Recognition of a Parkin co-regulated protein by a helical minibinder

The target is the Parkin co-regulated protein of Phytophthora kernoviae. Its site is formed by helices and neighbouring loops that carry aromatic, aliphatic and charged side chains.

Target sequence: MNRELAPLSTSPKSTVPGPQPRQRNVGVLEVKMKHRLQEDQSAVAVGILHRSGKVKEGGKGGGKAGLRWTTSMDDLDFSKYFPLFVDGMRENFYPFSFLAHEGAFQLAGFAQRHPSKLTDCLHRAISALRTNLETRDISAVRGALLLLQQLTQVAGVGPLLVPYYRQLLPVLNVFKSKRRNIGDAMDFQQQRAQDLGEVVLETLELLERTGGADAFINIKYMVPTYESALG

Starting binder, 84 residues: MRRFDPNLSPEEHLERVKWRLRMVEAALVLSGEEIEAMERIFEEALEETFRNMPELPEEIRERMRRAVAETMERLREQARRRER

Folding the sequences together gives this model.
Amino acid sequence: MNRELAPLSTSPKSTVPGPQPRQRNVGVLEVKMKHRLQEDQSAVAVGILHRSGKVKEGGKGGGKAGLRWTTSMDDLDFSKYFPLFVDGMRENFYPFSFLAHEGAFQLAGFAQRHPSKLTDCLHRAISALRTNLETRDISAVRGALLLLQQLTQVAGVGPLLVPYYRQLLPVLNVFKSKRRNIGDAMDFQQQRAQDLGEVVLETLELLERTGGADAFINIKYMVPTYESALG
Amino acid sequence: MRRFDPNLSPEEHLERVKWRLRMVEAALVLSGEEIEAMERIFEEALEETFRNMPELPEEIRERMRRAVAETMERLREQARRRER
């Protein structure tokens, strides 16, 4: 376990203006030390999230709740918080990334029991989802698509999503490619890309199944390689 | 993909801090000890931002610090009320 410090900058750009020479030469050691400090904070955050969630095993999201909302879901300002948590899913800094993900999914589950909560703010929720998809980061895109799948299960929402396909679907063409190579030279990234392709197909099928008569043609316009799951 | 995004304006960095605070305040019930730990997590995140953006105006830095401090004080008050 390495306790030494590391700056954040993991060559996100080849050059970043700054006061020290190491901006042009972001040391691998400094990046590794920053990751170790993050892991220590992550262990503290895991302890907090575990304790906060133990109050109720109705732990939305599959048994390790992690969250204990400070107000009831009925009293929570859903139209304010659901888009906020969806936007938060772009967060890469644990624990906030986990908090955003779990919060968004728990709120989506609540919307399945109370559809008007979602339909009243659908435009804002979709705007946040679009932004998450546009990052093209595999984790953020996967999370956004999985959340979108849950939204299709909210009564009445499927047909309401059809007008938004233009905003949501074109970027998915990047990730729908088939697996090309299984050889040892391919790393964890290629496997994650293939898994994302499967999530894309599942999402499109759910959009078609729930979107009504106009869903397929509008999906096909945006994702020309899509083949109907309904025939 | 990065914890620090160099393309964000100073105001956007402040809004990101506020996002985090709002999520914590809405979705976590914390004890006094857990509030202290959470405050340290926020302080480390602020220090990382300040380190990576030395040109961040002092006014924005102070607004970030104040947002964290005010939220932690609200959480402490809530925790004290639950103890009664």
């Amino acid at each position: 376990m390495n306790r030494e410090l590391a700056p954040l900058s993991t060559s996100p750009k080849s050059t970043v203006p700054g006061p020290q020479p190491r901006q042009r030469n972001v040391g691998v050691l400094e990046v590794k030390m920053k990751h170790r400090l993050q892991e220590d904070q992550s262990a503290v955050a895991v302890g907090i999230l575990h304790r906060s969630g133990k109050v109720k095993e109705g732990g939305k999201g599959g048994g390790k709740a992690g969250l204990r909302w400070t107000t009831s879901m009925d009293d929570l300002d859903f139209s304010k918080y659901f888009p906020l948590f969806v936007d938060g899913m772009r967060e890469n800094f644990y624990p906030f990334s986990f908090l955003a993900h779990e919060g968004a999914f728990q709120l989506a589950g609540f919307a399945q029991r109370h559809p008007s909560k979602l339909t009243d703010c659908l435009h804002r929720a979709i705007s946040a989802l679009r932004t998450n998809l546009e990052t093209r980061d595999i984790s953020a895109v996967r999370g956004a698509l999985l959340l979108l799948q849950q939204l299709t299960q909210v009564a009445g929402v499927g047909p309401l999503l059809v007008p938004y396909y233009r905003q949501l679907l074109p970027v998915l063409n990047v990730f729908k490619s088939k697996r090309r190579n299984i050889g040892d030279a391919m790393d964890f990234q290629q496997q994650r890309a293939q898994d994302l392709g499967e999530v894309v197909l599942e999402t499109l099928e759910l959009l078609e199944r729930t979107g009504g008569a106009d869903a397929f043609i509008n999906i096909k316009y945006m994702v020309p390689t899509y083949e109907s799951a309904l025939g | 993909m990065r914890r620090f995004d160099p393309n964000l304006s100073p105001e956007e960095h402040l809004e990101r801090v506020k996002w985090r605070l709002r999520m914590v305040e809405a979705a976590l019930v914390l004890s006094g000890e857990e509030i202290e730990a959470m405050e340290r997590i926020f302080e480390e995140a602020l220090e990382e931002t300040f380190r990576n953006m030395p040109e961040l105006p002092e006014e924005i830095r102070e607004r970030m610090r104040r947002a964290v401090a005010e939220t932690m004080e609200r959480l402490r008050e809530q925790a004290r009320r639950r103890e009664r």

All structures and binding outcomes here come from computation, not measurement. Each mutant is made from, and compared with, the parent sequence, meaning the best design so far. Mutations are always in the binder.

For predicted binding to the target, Arg51Tyr is inconsequential. Neither side chain at this position in the binder's second helix keeps a lasting contact with the target, which probably explains the tolerance. The binder shifts and its Ala26 leaves target Trp69 at no evident cost. The parent sequence stays.

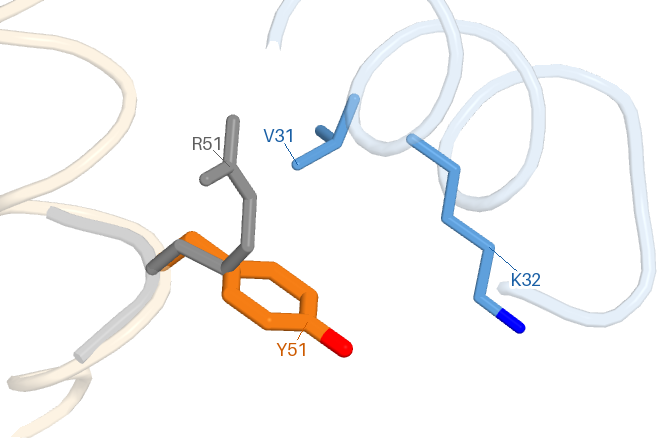
Arg51Tyr near target Val31 and Lys32, with the old binder overlaid on the new pose, the old side chain gray, the new one orange and target residues blue. These views use one predicted model apiece and draw its polar contacts as dashes; the description keeps to bonds found in a majority of the models.

With Met1Glu/Arg20His, modelled binding deteriorates sharply. In the parent, binder Met1 only grazes target Asn92, whereas Arg20, in the first helix, forms a salt bridge with target Glu91 and lies against Phe93 and Phe96. The mutant cannot be placed reliably, so its contacts are unknown. A shorter, mostly neutral histidine would be a poor partner for Glu91, though the two mutations are not separated.

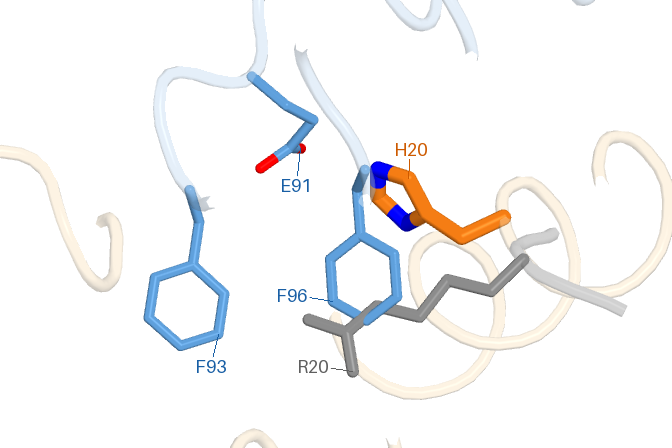
Arg20His with target Glu91, Phe93 and Phe96.

Arg2Thr/Phe42Tyr is expected to weaken binding greatly. Binder position 2, in the N-terminal loop, loses a marginal contact with target Asn92, while Tyr42, in the second helix, still meets target Phe96. The binder moves, and among the losses is the backbone hydrogen bond between its Ala27 and target Arg68. An added hydroxyl may fit badly in a nonpolar contact, but either mutation could be responsible.

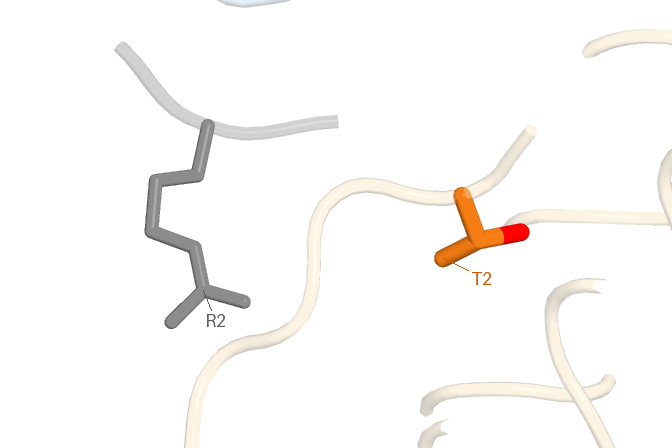
Arg2Thr, with the old binder overlaid on the new pose and no target residue near enough to draw.

In the Arg3Glu mutant, the computed association is about as strong as in the parent sequence, which is retained. Both side chains at this loop position rest on target Phe93, suggesting that the contact uses their methylene groups and depends little on charge.

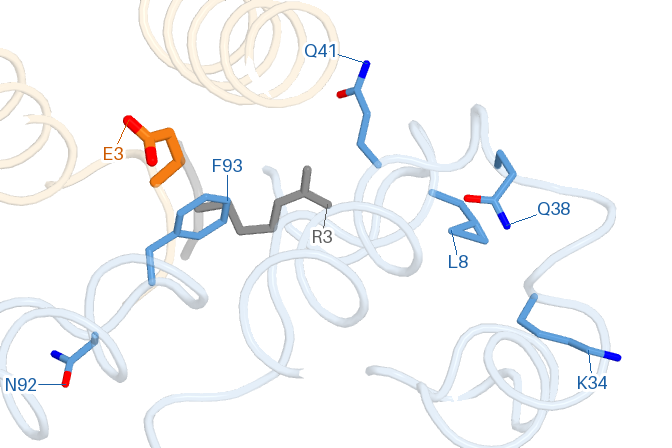
Arg3Glu with target residues including Gln41, Asn92 and Phe93.

The Glu25Asp/Ala37Leu mutant is predicted to bind about equally well. Binder position 25, in the first helix, keeps its backbone hydrogen bond to target Thr70. In the second helix, Leu37 settles against target Val44, which alanine only brushed, but binder Val24 and Ala26 lose target Phe96 and Trp69, respectively. Gains and losses may cancel, and neither mutation is kept.

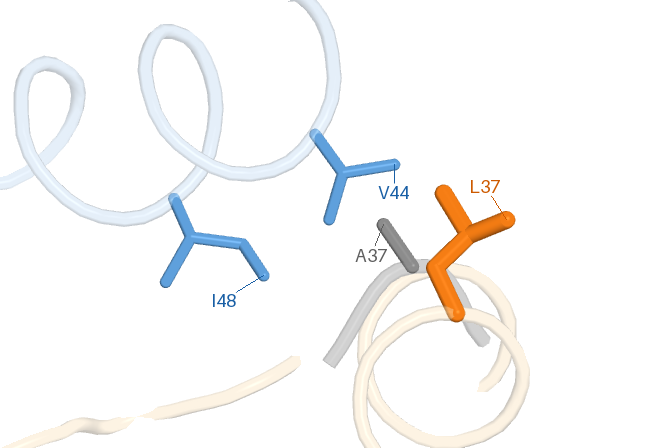
Ala37Leu with target Val44 and Ile48.

There is reason to expect that Arg2Leu/Arg20Ala makes binding weaker. Binder Leu2 and Ala20 both touch target Phe96, but the salt bridge to target Glu91 is gone. The shifted binder gains hydrogen bonds through Met1 and Trp19, while its Val24 leaves target Phe96 and Leu99. The missing ion pair is a plausible cause, though it is not isolated here.

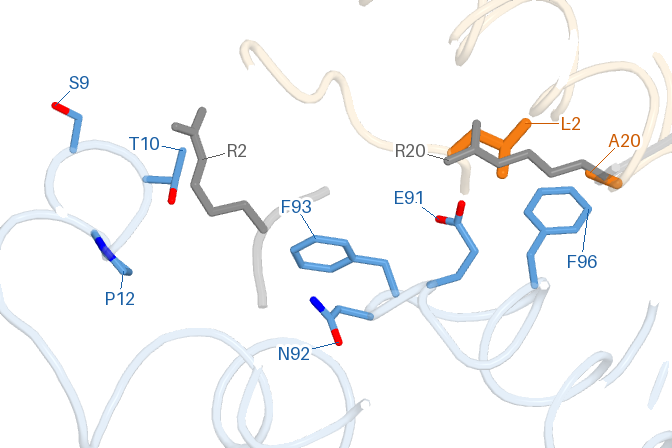
Arg2Leu/Arg20Ala with target residues including Glu91, Asn92, Phe93 and Phe96.

For modelled binding, Arg16Tyr/Leu28Lys is very harmful. Tyr16, in the binder's first helix, turns a faint contact with target Glu91 into a hydrogen bond. In the loop after that helix, however, Leu28 normally sits against target Leu49 and Leu99, and lysine abandons them to skim target Arg68 and Thr70. Binder Glu25 also loses its hydrogen bond to Thr70. The likelier explanation is the cost of bringing a charge to a hydrophobic patch.

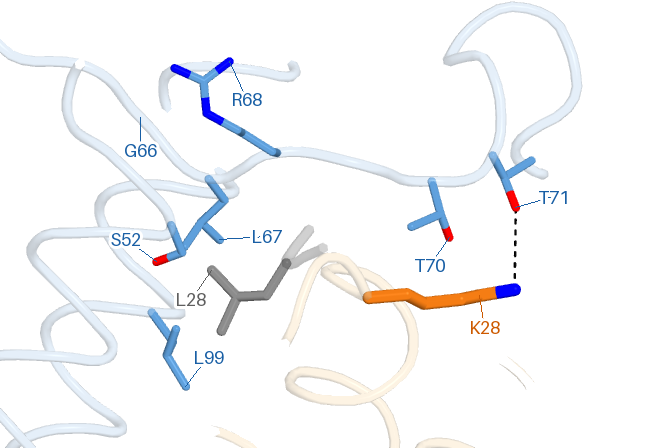
Leu28Lys with target residues including Arg68, Thr70 and Leu99.

With Arg3Ser/Ile41Phe, predicted binding deteriorates. Binder Ser3 keeps the contact with target Phe93. In the second helix, Ile41 lies against target Ala45 and Phe96; phenylalanine keeps Phe96 but trades Ala45 for Phe93 and Pro95, and binder Val24 parts from target Leu99. The bulkier ring may disturb how the helices sit, although a contribution from serine cannot be excluded.

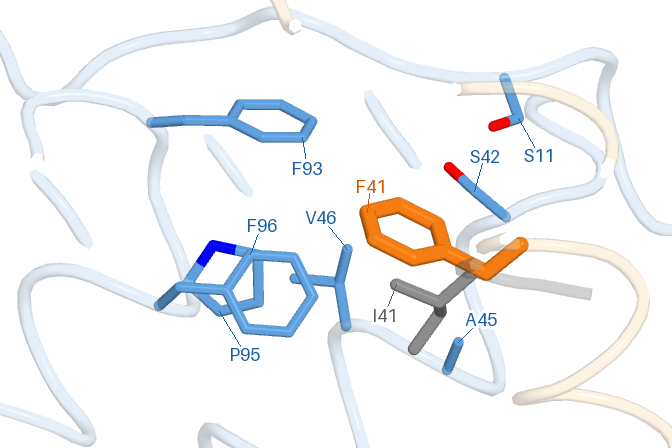
Ile41Phe with target residues including Ala45, Phe93, Pro95 and Phe96.

Arg2Val is expected to leave binding as it is. Valine remains at the fringe, just reaching target Asn92 and Asp137. Binder Trp19 and Met23 pick up target Gly88 and Leu84, respectively, without evident benefit, and the parent sequence stands.

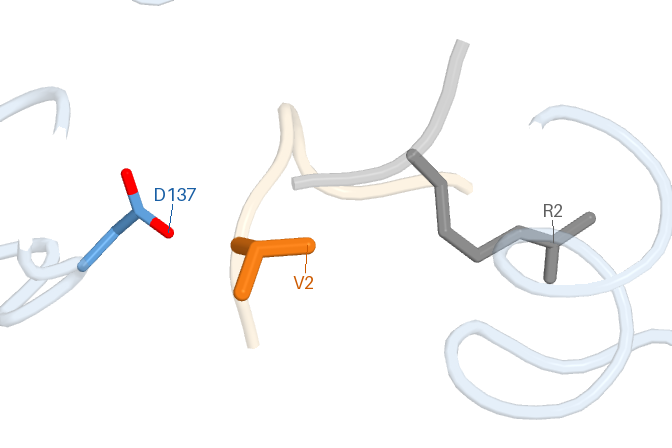
Arg2Val near target Asp137, with the old binder overlaid on the new pose.

In the Ala37Glu mutant, the computed association is weaker than in the parent sequence. Alanine lightly touches target Val44 and Ile48, and glutamate only Ile48. One helical turn away, binder Glu34 loses its packing against target Ile48 and Arg51. Since leucine is tolerated at position 37 in a double mutant, charge beside a nonpolar surface seems more at fault than size.

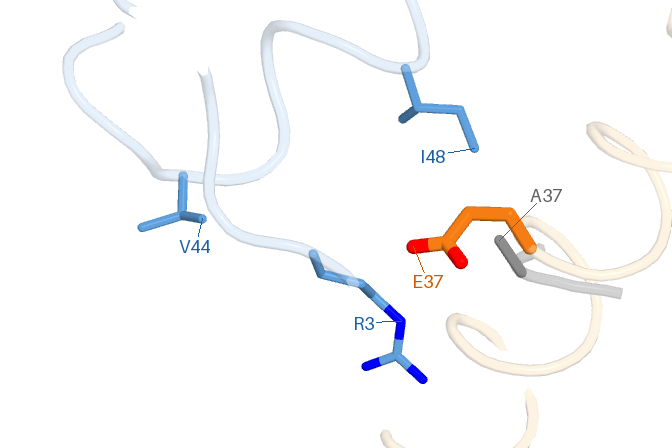
Ala37Glu with target Arg3, Val44 and Ile48.

The Arg20Ile mutant is predicted to bind less well. Isoleucine touches target Glu91 and Phe96 but cannot form the salt bridge, and both it and binder Arg3 lose target Phe93 as the pose changes. This single mutation suggests that nonpolar contact does not replace the ion pair.

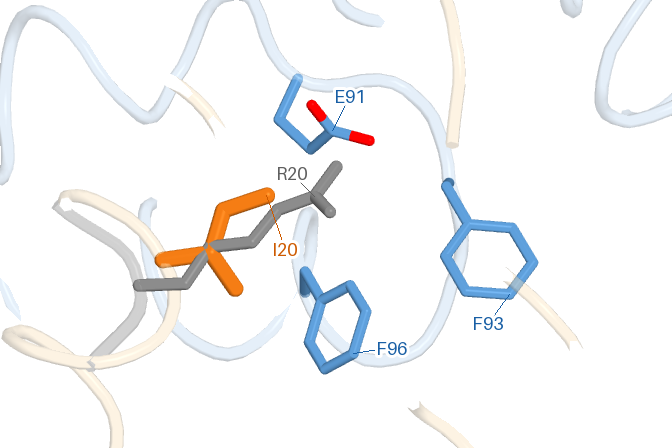
Arg20Ile with target Glu91, Phe93 and Phe96.

There is reason to expect that His13Gln/Arg65Glu makes binding stronger. These positions, in the binder's first and third helices, make no persistent contact with the target before or after. Binder Ile41 gains target Gln41 and binder Ala45 loses target Phe93, but the contacts do not explain the improvement, and neither mutation can be credited alone. This mutant becomes the parent sequence.

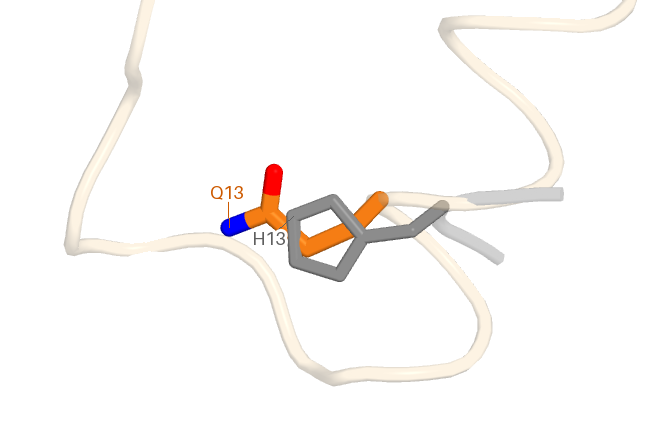
His13Gln, with no target residue near enough to draw.

For predicted binding, Arg20Met is harmful in this new background. The parent's arginine pairs with target Glu91 and rests on Phe96. Methionine touches both, and Phe93 too, but makes no salt bridge. That even a long, flexible side chain falls short points to positive charge as the feature that matters.

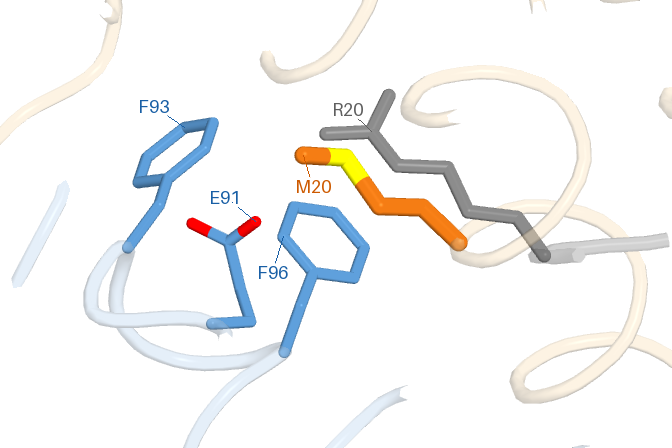
Arg20Met with target Glu91, Phe93 and Phe96.

With Trp19Arg, modelled binding improves. In the parent, this tryptophan of the first helix lies against target Asp87; arginine keeps that contact and adds target Leu84. Its aliphatic stem may suit the leucine and its charge the aspartate, although no salt bridge is seen and the positive target Arg90 is close by. The mutation joins the parent sequence.

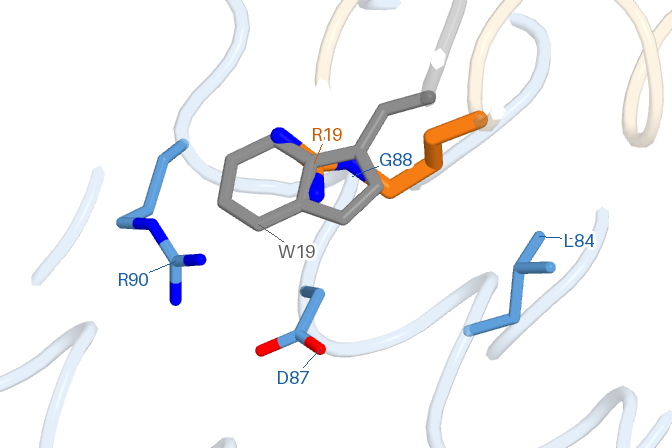
Trp19Arg with target Leu84, Asp87, Gly88 and Arg90.

Ala26Lys/Glu44His is expected to leave binding much as it is. At the end of the binder's first helix, Lys26 keeps the backbone hydrogen bonds with target Thr70 and the contacts with Trp69 and Tyr81, exchanging Phe85 for Leu76. In the second helix, His44 gives up glutamate's hydrogen bond to target Gln41 and meets target Leu37 instead. The preserved backbone pairing may explain the tolerance. Neither mutation is carried forward.

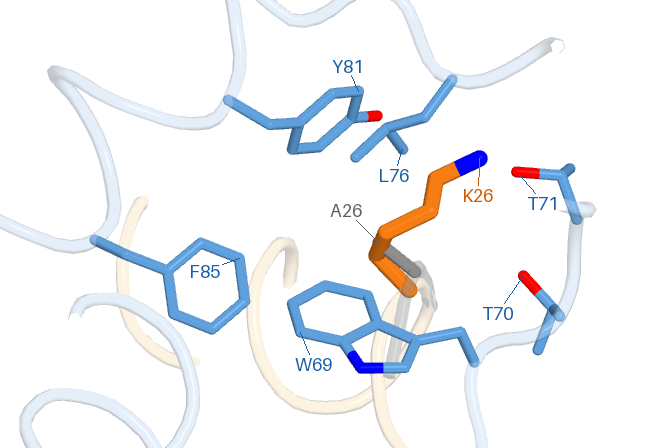
Ala26Lys with target residues including Trp69, Thr70, Leu76, Tyr81 and Phe85.

The best design overall is His13Gln/Trp19Arg/Arg65Glu, which has a confidently modelled interface and is predicted to bind far better than the starting binder.

Final sequence: MRRFDPNLSPEEQLERVKRRLRMVEAALVLSGEEIEAMERIFEEALEETFRNMPELPEEIRERMERAVAETMERLREQARRRER

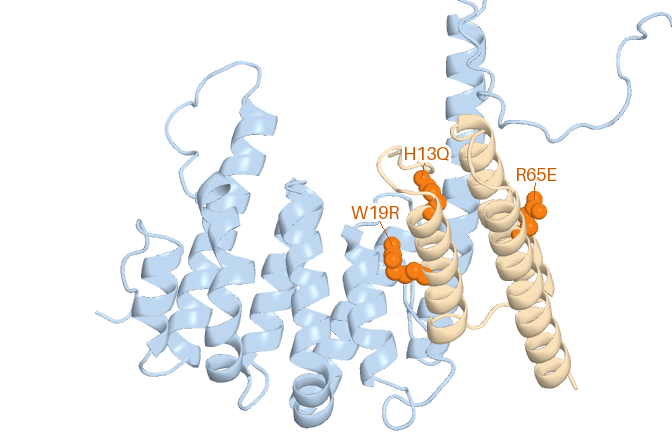
The whole final complex, with the target pale blue, the binder pale orange and the His13Gln/Trp19Arg/Arg65Glu side chains as orange spheres.

The predictions favor a hydrophobic centre with charged partners around it. Binder Met23, Val24, Leu28, Met38, Ile41 and Phe42 cover a target surface that includes Leu49, Phe85, Phe93, Phe96 and Leu99. Beside it, the backbone of binder residues 25 to 28 hydrogen-bonds with target Arg68 and Thr70, an arrangement that accepts some side-chain changes at positions 25 and 26. The clearest preference is for arginine at binder position 20, opposite target Glu91. Arginine is also favored over tryptophan at binder position 19, and Gln13 and Glu65 are favored as a pair for reasons that remain unclear. Binder Glu34 forms a salt bridge with target Arg51, though no mutant tests it directly.

The predictions disfavor neutral replacements for binder Arg20 and a carboxylate at position 37. On the less certain evidence of double mutants, they also argue against a charge at binder position 28, an aromatic ring at 41 and an added hydroxyl at 42.